# Tuning a minibinder against a Legionella coiled-coil protein

The target is a coiled-coil protein from Legionella: MSLNEKYSNPHMVTLDFEIEYLKKKISYCNDQIAEFTNKIIVYRRENDKIQRDFLPYYNKDKQIYHEKIQTCEEILEVNKAQIKHHEIIMNKLEQRLEELKDELNRNQHRHGER

The starting binder is: GLKKEVLEAAKEVKELAKKNPKHPDAKFYLEMAEKIEKLAKKANDDDYFDRLMLIIVSSNLSQAKEDFEKSQ

Predicted starting complex, target first:
């Protein structure tokens, strides 16, 4: 099936546009996952520096030290949850993309298209 | 200050989630914004550690707003 013949079929044109749209949405999710992953790496490094800076005060006020550490862990969990959230969205989009690719292949095969 | 900006951003995310209850992420972002709001209320803008934490959670709220825009 030639490229021109493919684009003269309205159903094939619709599938191609939907596939490209899903690819763009998946790419966005990947970019966001990468951005937050890098933020977690940077913030863990800064958190380690903060914990070292607070170590001399540990014996003076253990409650404040523990409160700061606990808050840091809660923020890290917020970031991990957001990564997991985007992973869930991306997995659903990837499943839909595979369904559309399979439909495209069936239409090409059923009509003698290549 | 930074505390006030984070509290206002958390309120905006909660409002977006309530306006878009059919959005598949609305419950997640509502719960996230409520947790961030609780953390931000305890923060002190003059504390270096608290400012760093406020900057971090501000980016989580900004991402949530962007996700509502892109997914709609």
């Amino acid at each position: 099936m030639s490229l021109n013949e493919k684009y003269s079929n309205p159903h094939m044109v619709t599938l191609d546009f939907e596939i490209e749209y899903l690819k763009k949405k998946i790419s966005y999710c990947n970019d966001q996952i990468a951005e937050f992953t890098n933020k977690i790496i940077v913030y863990r490094r800064e958190n380690d520096k903060i914990q070292r800076d607070f170590l001399p005060y540990y014996n003076k006020d253990k409650q404040i030290y523990h409160e700061k550490i606990q808050t840091c862990e809660e923020i890290l969990e917020v970031n991990k949850a957001q990564i997991k959230h985007h992973e869930i969205i991306m997995n659903k989009l990837e499943q839909r993309l595979e369904e559309l690719k399979d439909e495209l292949n069936r239409n090409q095969h059923r009509h003698g298209e290549r | 200050g930074l505390k006030k900006e984070v509290l206002e951003a958390a309120k905006e995310v909660k409002e977006l989630a309530k306006k878009n209850p059919k959005h598949p992420d609305a419950k997640f972002y509502l719960e996230m914004a409520e947790k961030i709001e609780k953390l931000a209320k305890k923060a002190n803008d003059d504390d270096y550690f608290d400012r760093l934490m406020l900057i971090i959670v501000s980016s989580n709220l900004s991402q949530a707003k962007e996700d509502f825009e892109k997914s709609q």

Every structure and outcome here comes from computational prediction, with nothing measured in a laboratory.

## Candidate 1

How do the binder edits N60→A and Q63→T change binding? They are predicted to erode it. In the starting binder's third helix, N60 hydrogen-bonds to target N79 and Q82, and Q63 to target Y28 and Q32. Shorter side chains probably cannot keep these bonds, though the variant cannot be placed reliably.

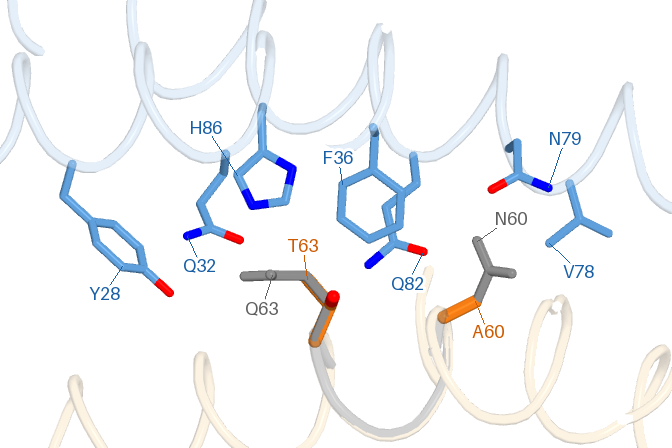
N60→A and Q63→T are overlaid on the earlier pose, old side chains gray and new ones orange, with target Y28, Q32, N79 and Q82 in blue. In every panel, a dashed line is a polar contact in that particular model; the discussion ignores those that don't recur across predictions.

## Candidate 2

Which way does binding move with D47→R and Q63→V? Downward, the prediction says. The binder's loop residue D47 forms a salt bridge with target K68, which arginine might repel, while valine cannot make glutamine's side-chain hydrogen bonds. No dependable pose emerges, and either edit could be responsible.

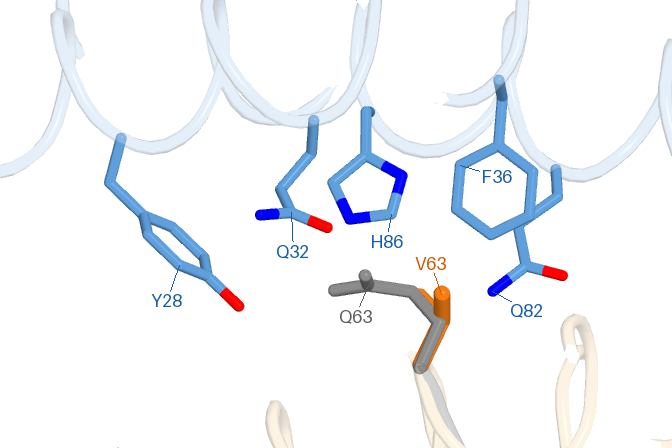
Q63→V is overlaid on the earlier pose near target Y28, Q32 and F36.

## Candidate 3

Is the binder worse after D25→S? No, it is predicted to bind better and becomes the best design so far. Both versions of this loop residue touch and hydrogen-bond to target H85. A small, neutral group may suit that spot, but the contacts, some of which disappear elsewhere, do not explain the gain.

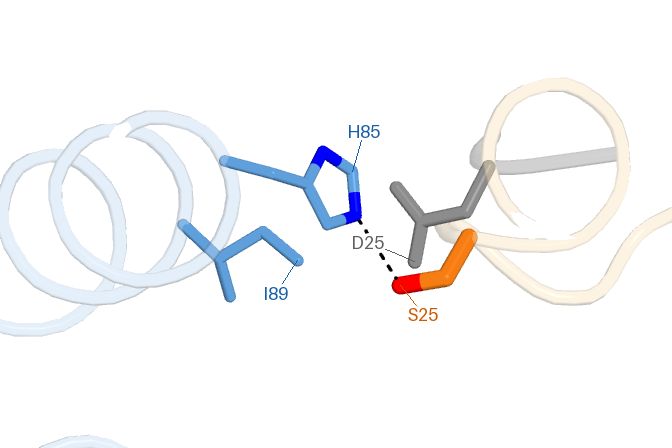
D25→S appears beside target H85 and I89.

## Candidate 4

What do N60→Q and D67→V do to binding? They weaken it in the model. Binder Q60 keeps the hydrogen bond to target N79 and adds one to E46, while binder position 67 only grazes the target either way. The extra bond brings no net benefit, and the cause is unclear.

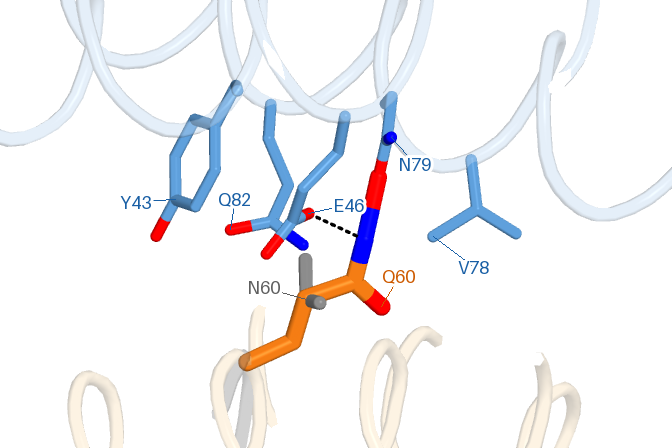
N60→Q appears near target E46 and N79, with the old binder overlaid on the new pose.

## Candidate 5

In which direction do F28→Y and D67→N take binding? Predicted binding deteriorates. In the binder's second helix, F28 rests against target A81, Q82 and H85, whereas tyrosine retains only H85. That lost packing may matter, although the edit at the peripheral position 67 could contribute.

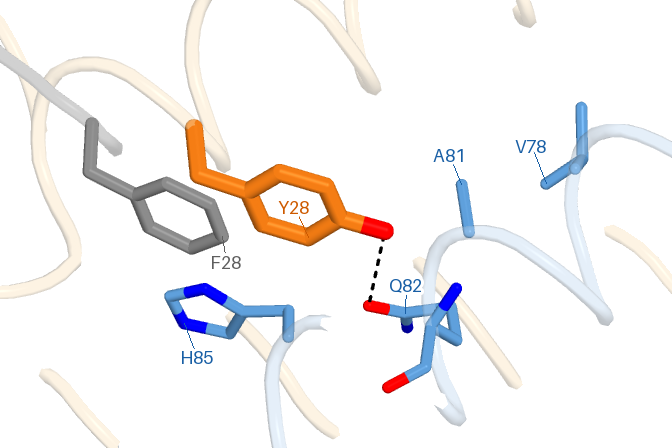
F28→Y is shown with target A81, Q82 and H85.

## Candidate 6

Does D47→N make a worse binder than the best design so far? Yes, it is expected to bind worse. Asparagine is similar in size but uncharged, and the salt bridge to target K68 fades to a glancing contact. This single edit suggests that the charge is useful.

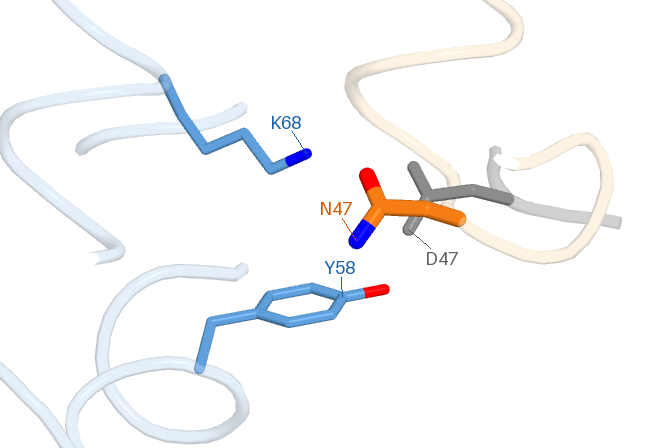
D47→N sits near target Y58 and K68.

## Candidate 7

How does binding respond to M32→L and N60→E? It erodes in the prediction. Binder position 32, in the second helix, trades contact with target Q82 for V78. Binder E60 adds hydrogen bonds to target Y43 and Q82 while keeping N79, but partly burying a charge may cost more than these repay.

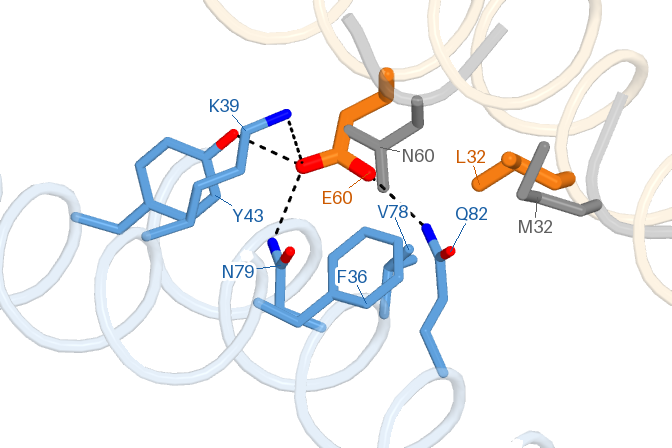
M32→L and N60→E appear among target Y43, V78, N79 and Q82.

## Candidate 8

Does binding go up or down with Y48→K and L52→F? Up: modelled binding improves, and both edits carry forward. In the binder's third helix, L52 has no consistent partner, but phenylalanine reaches target K49, I50 and F54. Position 48 makes no stable contact either way, so the larger hydrophobic ring is the likelier, though unproven, contributor.

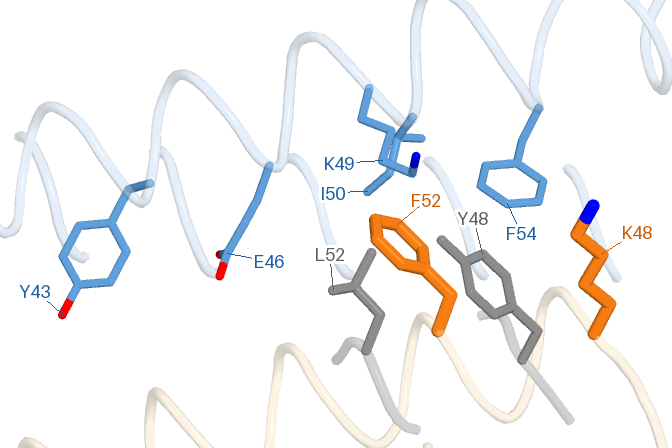
Y48→K and L52→F are shown with target K49, I50 and F54.

## Candidate 9

Is binding poorer after K35→Y and N60→S? Yes, according to the prediction. Binder Y35 keeps lysine's contact with target V78 and adds E74. Serine, however, loses the hydrogen bonds from binder N60 to target N79 and Q82, probably because it is too short.

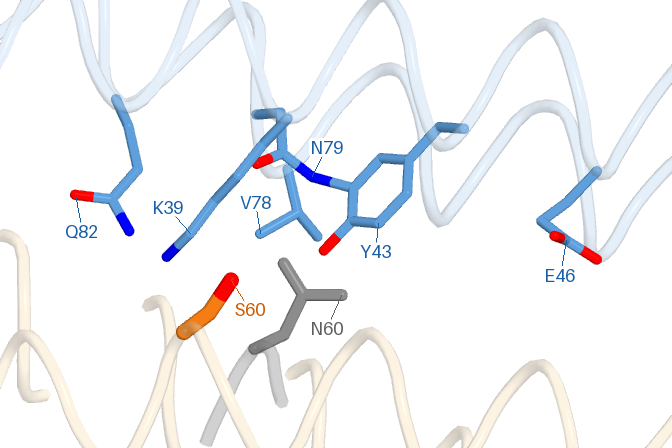
N60→S appears near target Y43, V78, N79 and Q82.

## Candidate 10

What effect do F28→E and N60→K have? They sharply erode predicted binding. The edits remove the binder's ring from target A81, Q82 and H85 and its amide from target N79 and Q82. With no trustworthy pose, neither new charge can be singled out.

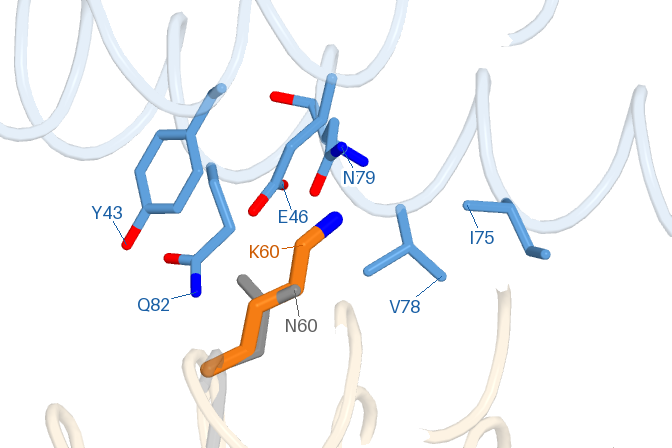
N60→K is overlaid on the earlier pose near target N79 and Q82.

## Candidate 11

Where does S25→K send binding? Steeply downward, in the model. Binder S25 lies against target H85 and hydrogen-bonds to it. A long, positive lysine may not fit so close an approach, though the variant's placement is too uncertain to tell.

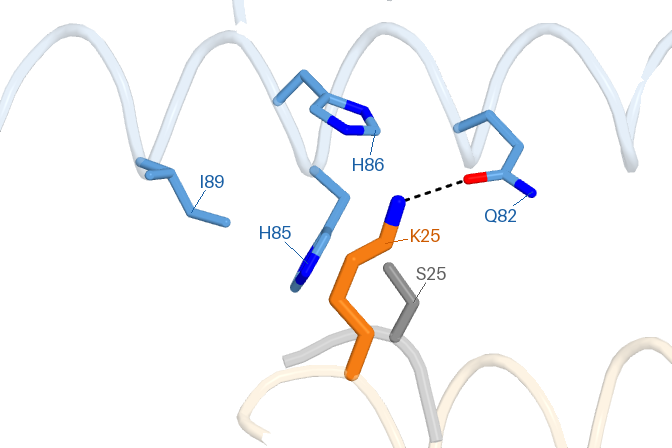
S25→K is shown with target H85, H86 and I89.

## Candidate 12

Do M32→G and D47→Y leave a weaker binder? Yes, computed binding is worse. Glycine gives up methionine's contact with target Q82 and may loosen the binder's helix, while tyrosine forfeits the salt bridge to target K68. The binder also shifts, further blurring each edit's share.

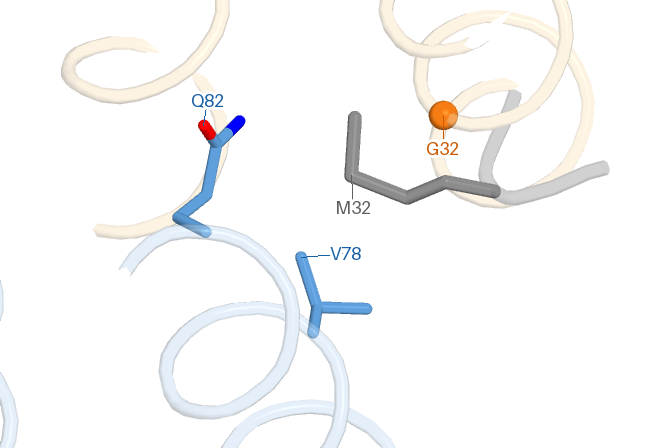
M32→G appears beside target V78 and Q82.

## Candidate 13

How does F28→L alter binding? It is predicted to erode it greatly. Leucine touches target A81, Q82 and H85 just as phenylalanine does, so local contacts do not explain the drop. The whole binder shifts, however, and its F49 loses target F54 and Y58.

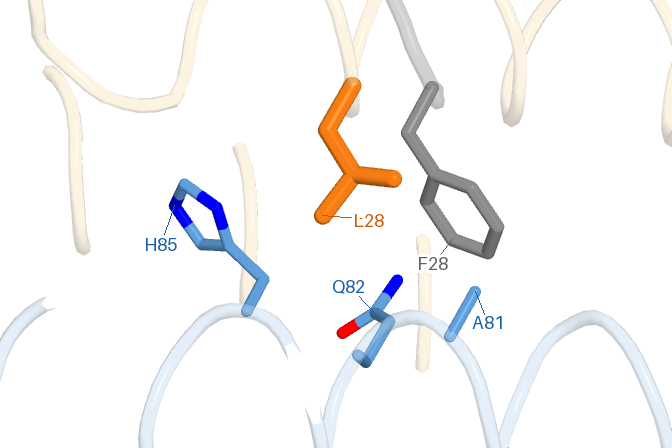
F28→L sits beside target A81, Q82 and H85.

## Candidate 14

Which direction does binding take with D50→L? Downward, by a large predicted margin. D50, in the binder's third helix, forms a salt bridge with target K68 that leucine cannot supply. The variant has no reliable pose, which suggests that this charge pair anchors the interface.

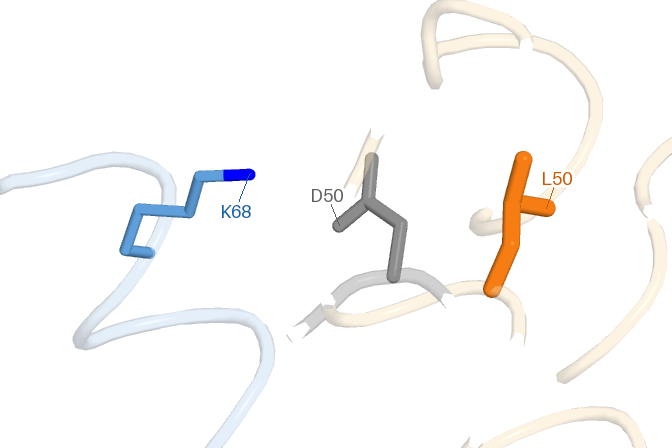
D50→L is overlaid on the earlier pose beside target K68.

## Candidate 15

Is the design worse with F28→E and D47→S? No, it is predicted to bind better and becomes the best design so far. Binder E28 keeps contact with target H85 and gains a hydrogen bond to Q82 involving the backbone, while binder S47 loses the salt bridge to target K68.

The pose shifts, letting binder P24 and Y29 hydrogen-bond to target H85 and H86, respectively. These gains may outweigh the lost bridge, but neither edit earns the credit alone.

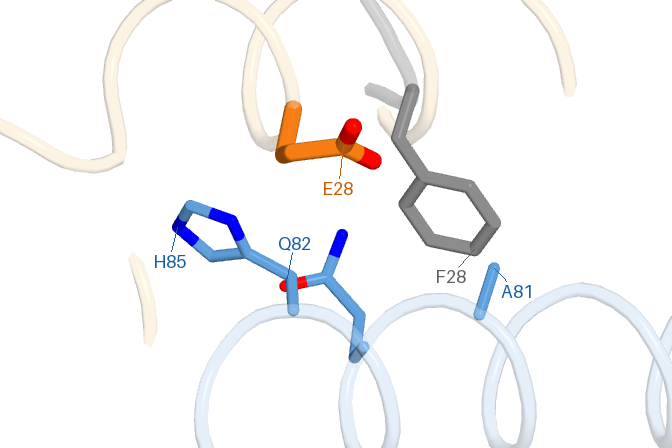
F28→E appears with target A81, Q82 and H85.

## Candidate 16

What does F49→L do to binding? It lowers predicted binding. Binder F49 spans target N47, I50, K68, T71 and C72, while leucine reaches only I50 and K68. The larger ring seems to fill this space between target helices better.

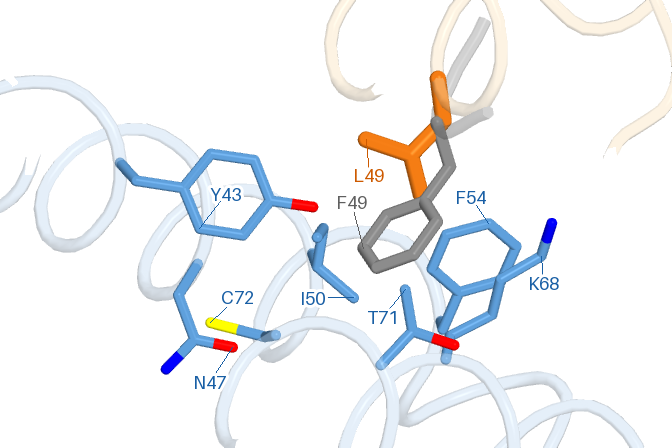
F49→L is shown among target N47, I50, K68, T71 and C72.

## Candidate 17

Which way do S47→D and V57→A move binding? Upward: predicted binding improves, and both edits are kept. Aspartate restores the salt bridge to target K68, while binder position 57 only brushes target I75 before and after. The bridge is a plausible cause, in line with candidate 6, though alanine may also help.

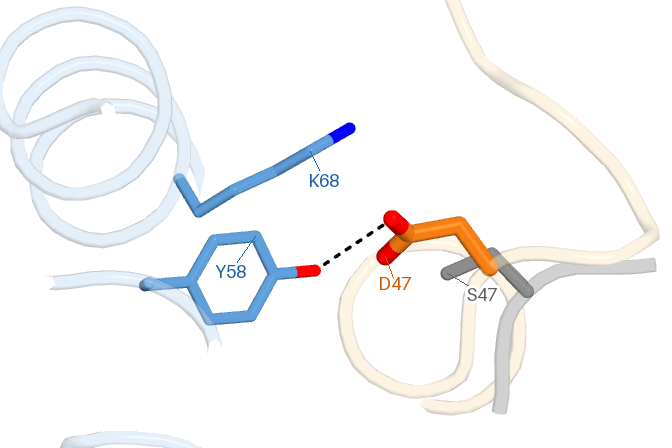
S47→D sits near target Y58 and K68.

## What the target wants

Candidate 17 is the best overall, with far better predicted binding than the start. It carries D25→S, F28→E, Y48→K, L52→F and V57→A, with D47 restored.

Its sequence is: GLKKEVLEAAKEVKELAKKNPKHPSAKEYLEMAEKIEKLAKKANDDDKFDRFMLIIASSNLSQAKEDFEKSQ

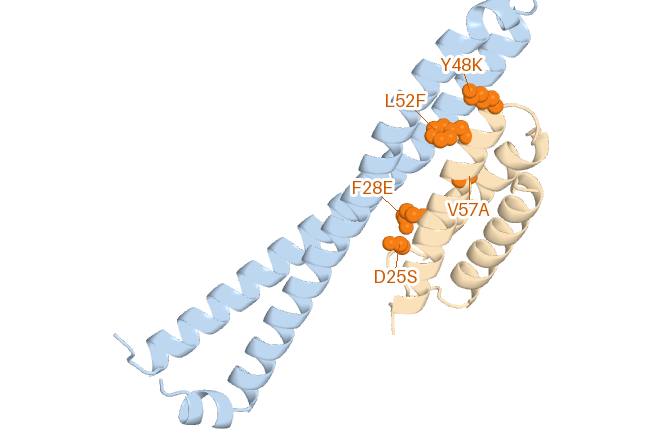
The final complex shows the target in pale blue, the binder in pale orange and side chains that differ from the start as orange spheres.

The predictions favor acidic binder residues at 47 and especially 50, both facing target K68. Nearby they favor aromatic bulk, with binder F49 against target I50 and binder F52 now against target V42, Y43 and E46. Binder M53 and I56 extend this hydrophobic surface to target I75, although neither is varied here.

Farther along the third helix, they favor keeping the amides of binder N60 and Q63, which hydrogen-bond within the polar patch of target Q32, K39 and N79. Every replacement there fares worse, though always as one of a pair of edits. Around target H85, they favor a small, polar serine at binder position 25. Position 28 appears to depend on context, since glutamate comes out ahead with D47→S but far behind with N60→K.

The predictions argue most strongly against lysine at binder position 25 and leucine at 28 or 50, and also against asparagine at 47 and leucine at 49. They favor side chains whose size and charge suit the site, and an added hydrogen bond does not by itself signal a better design.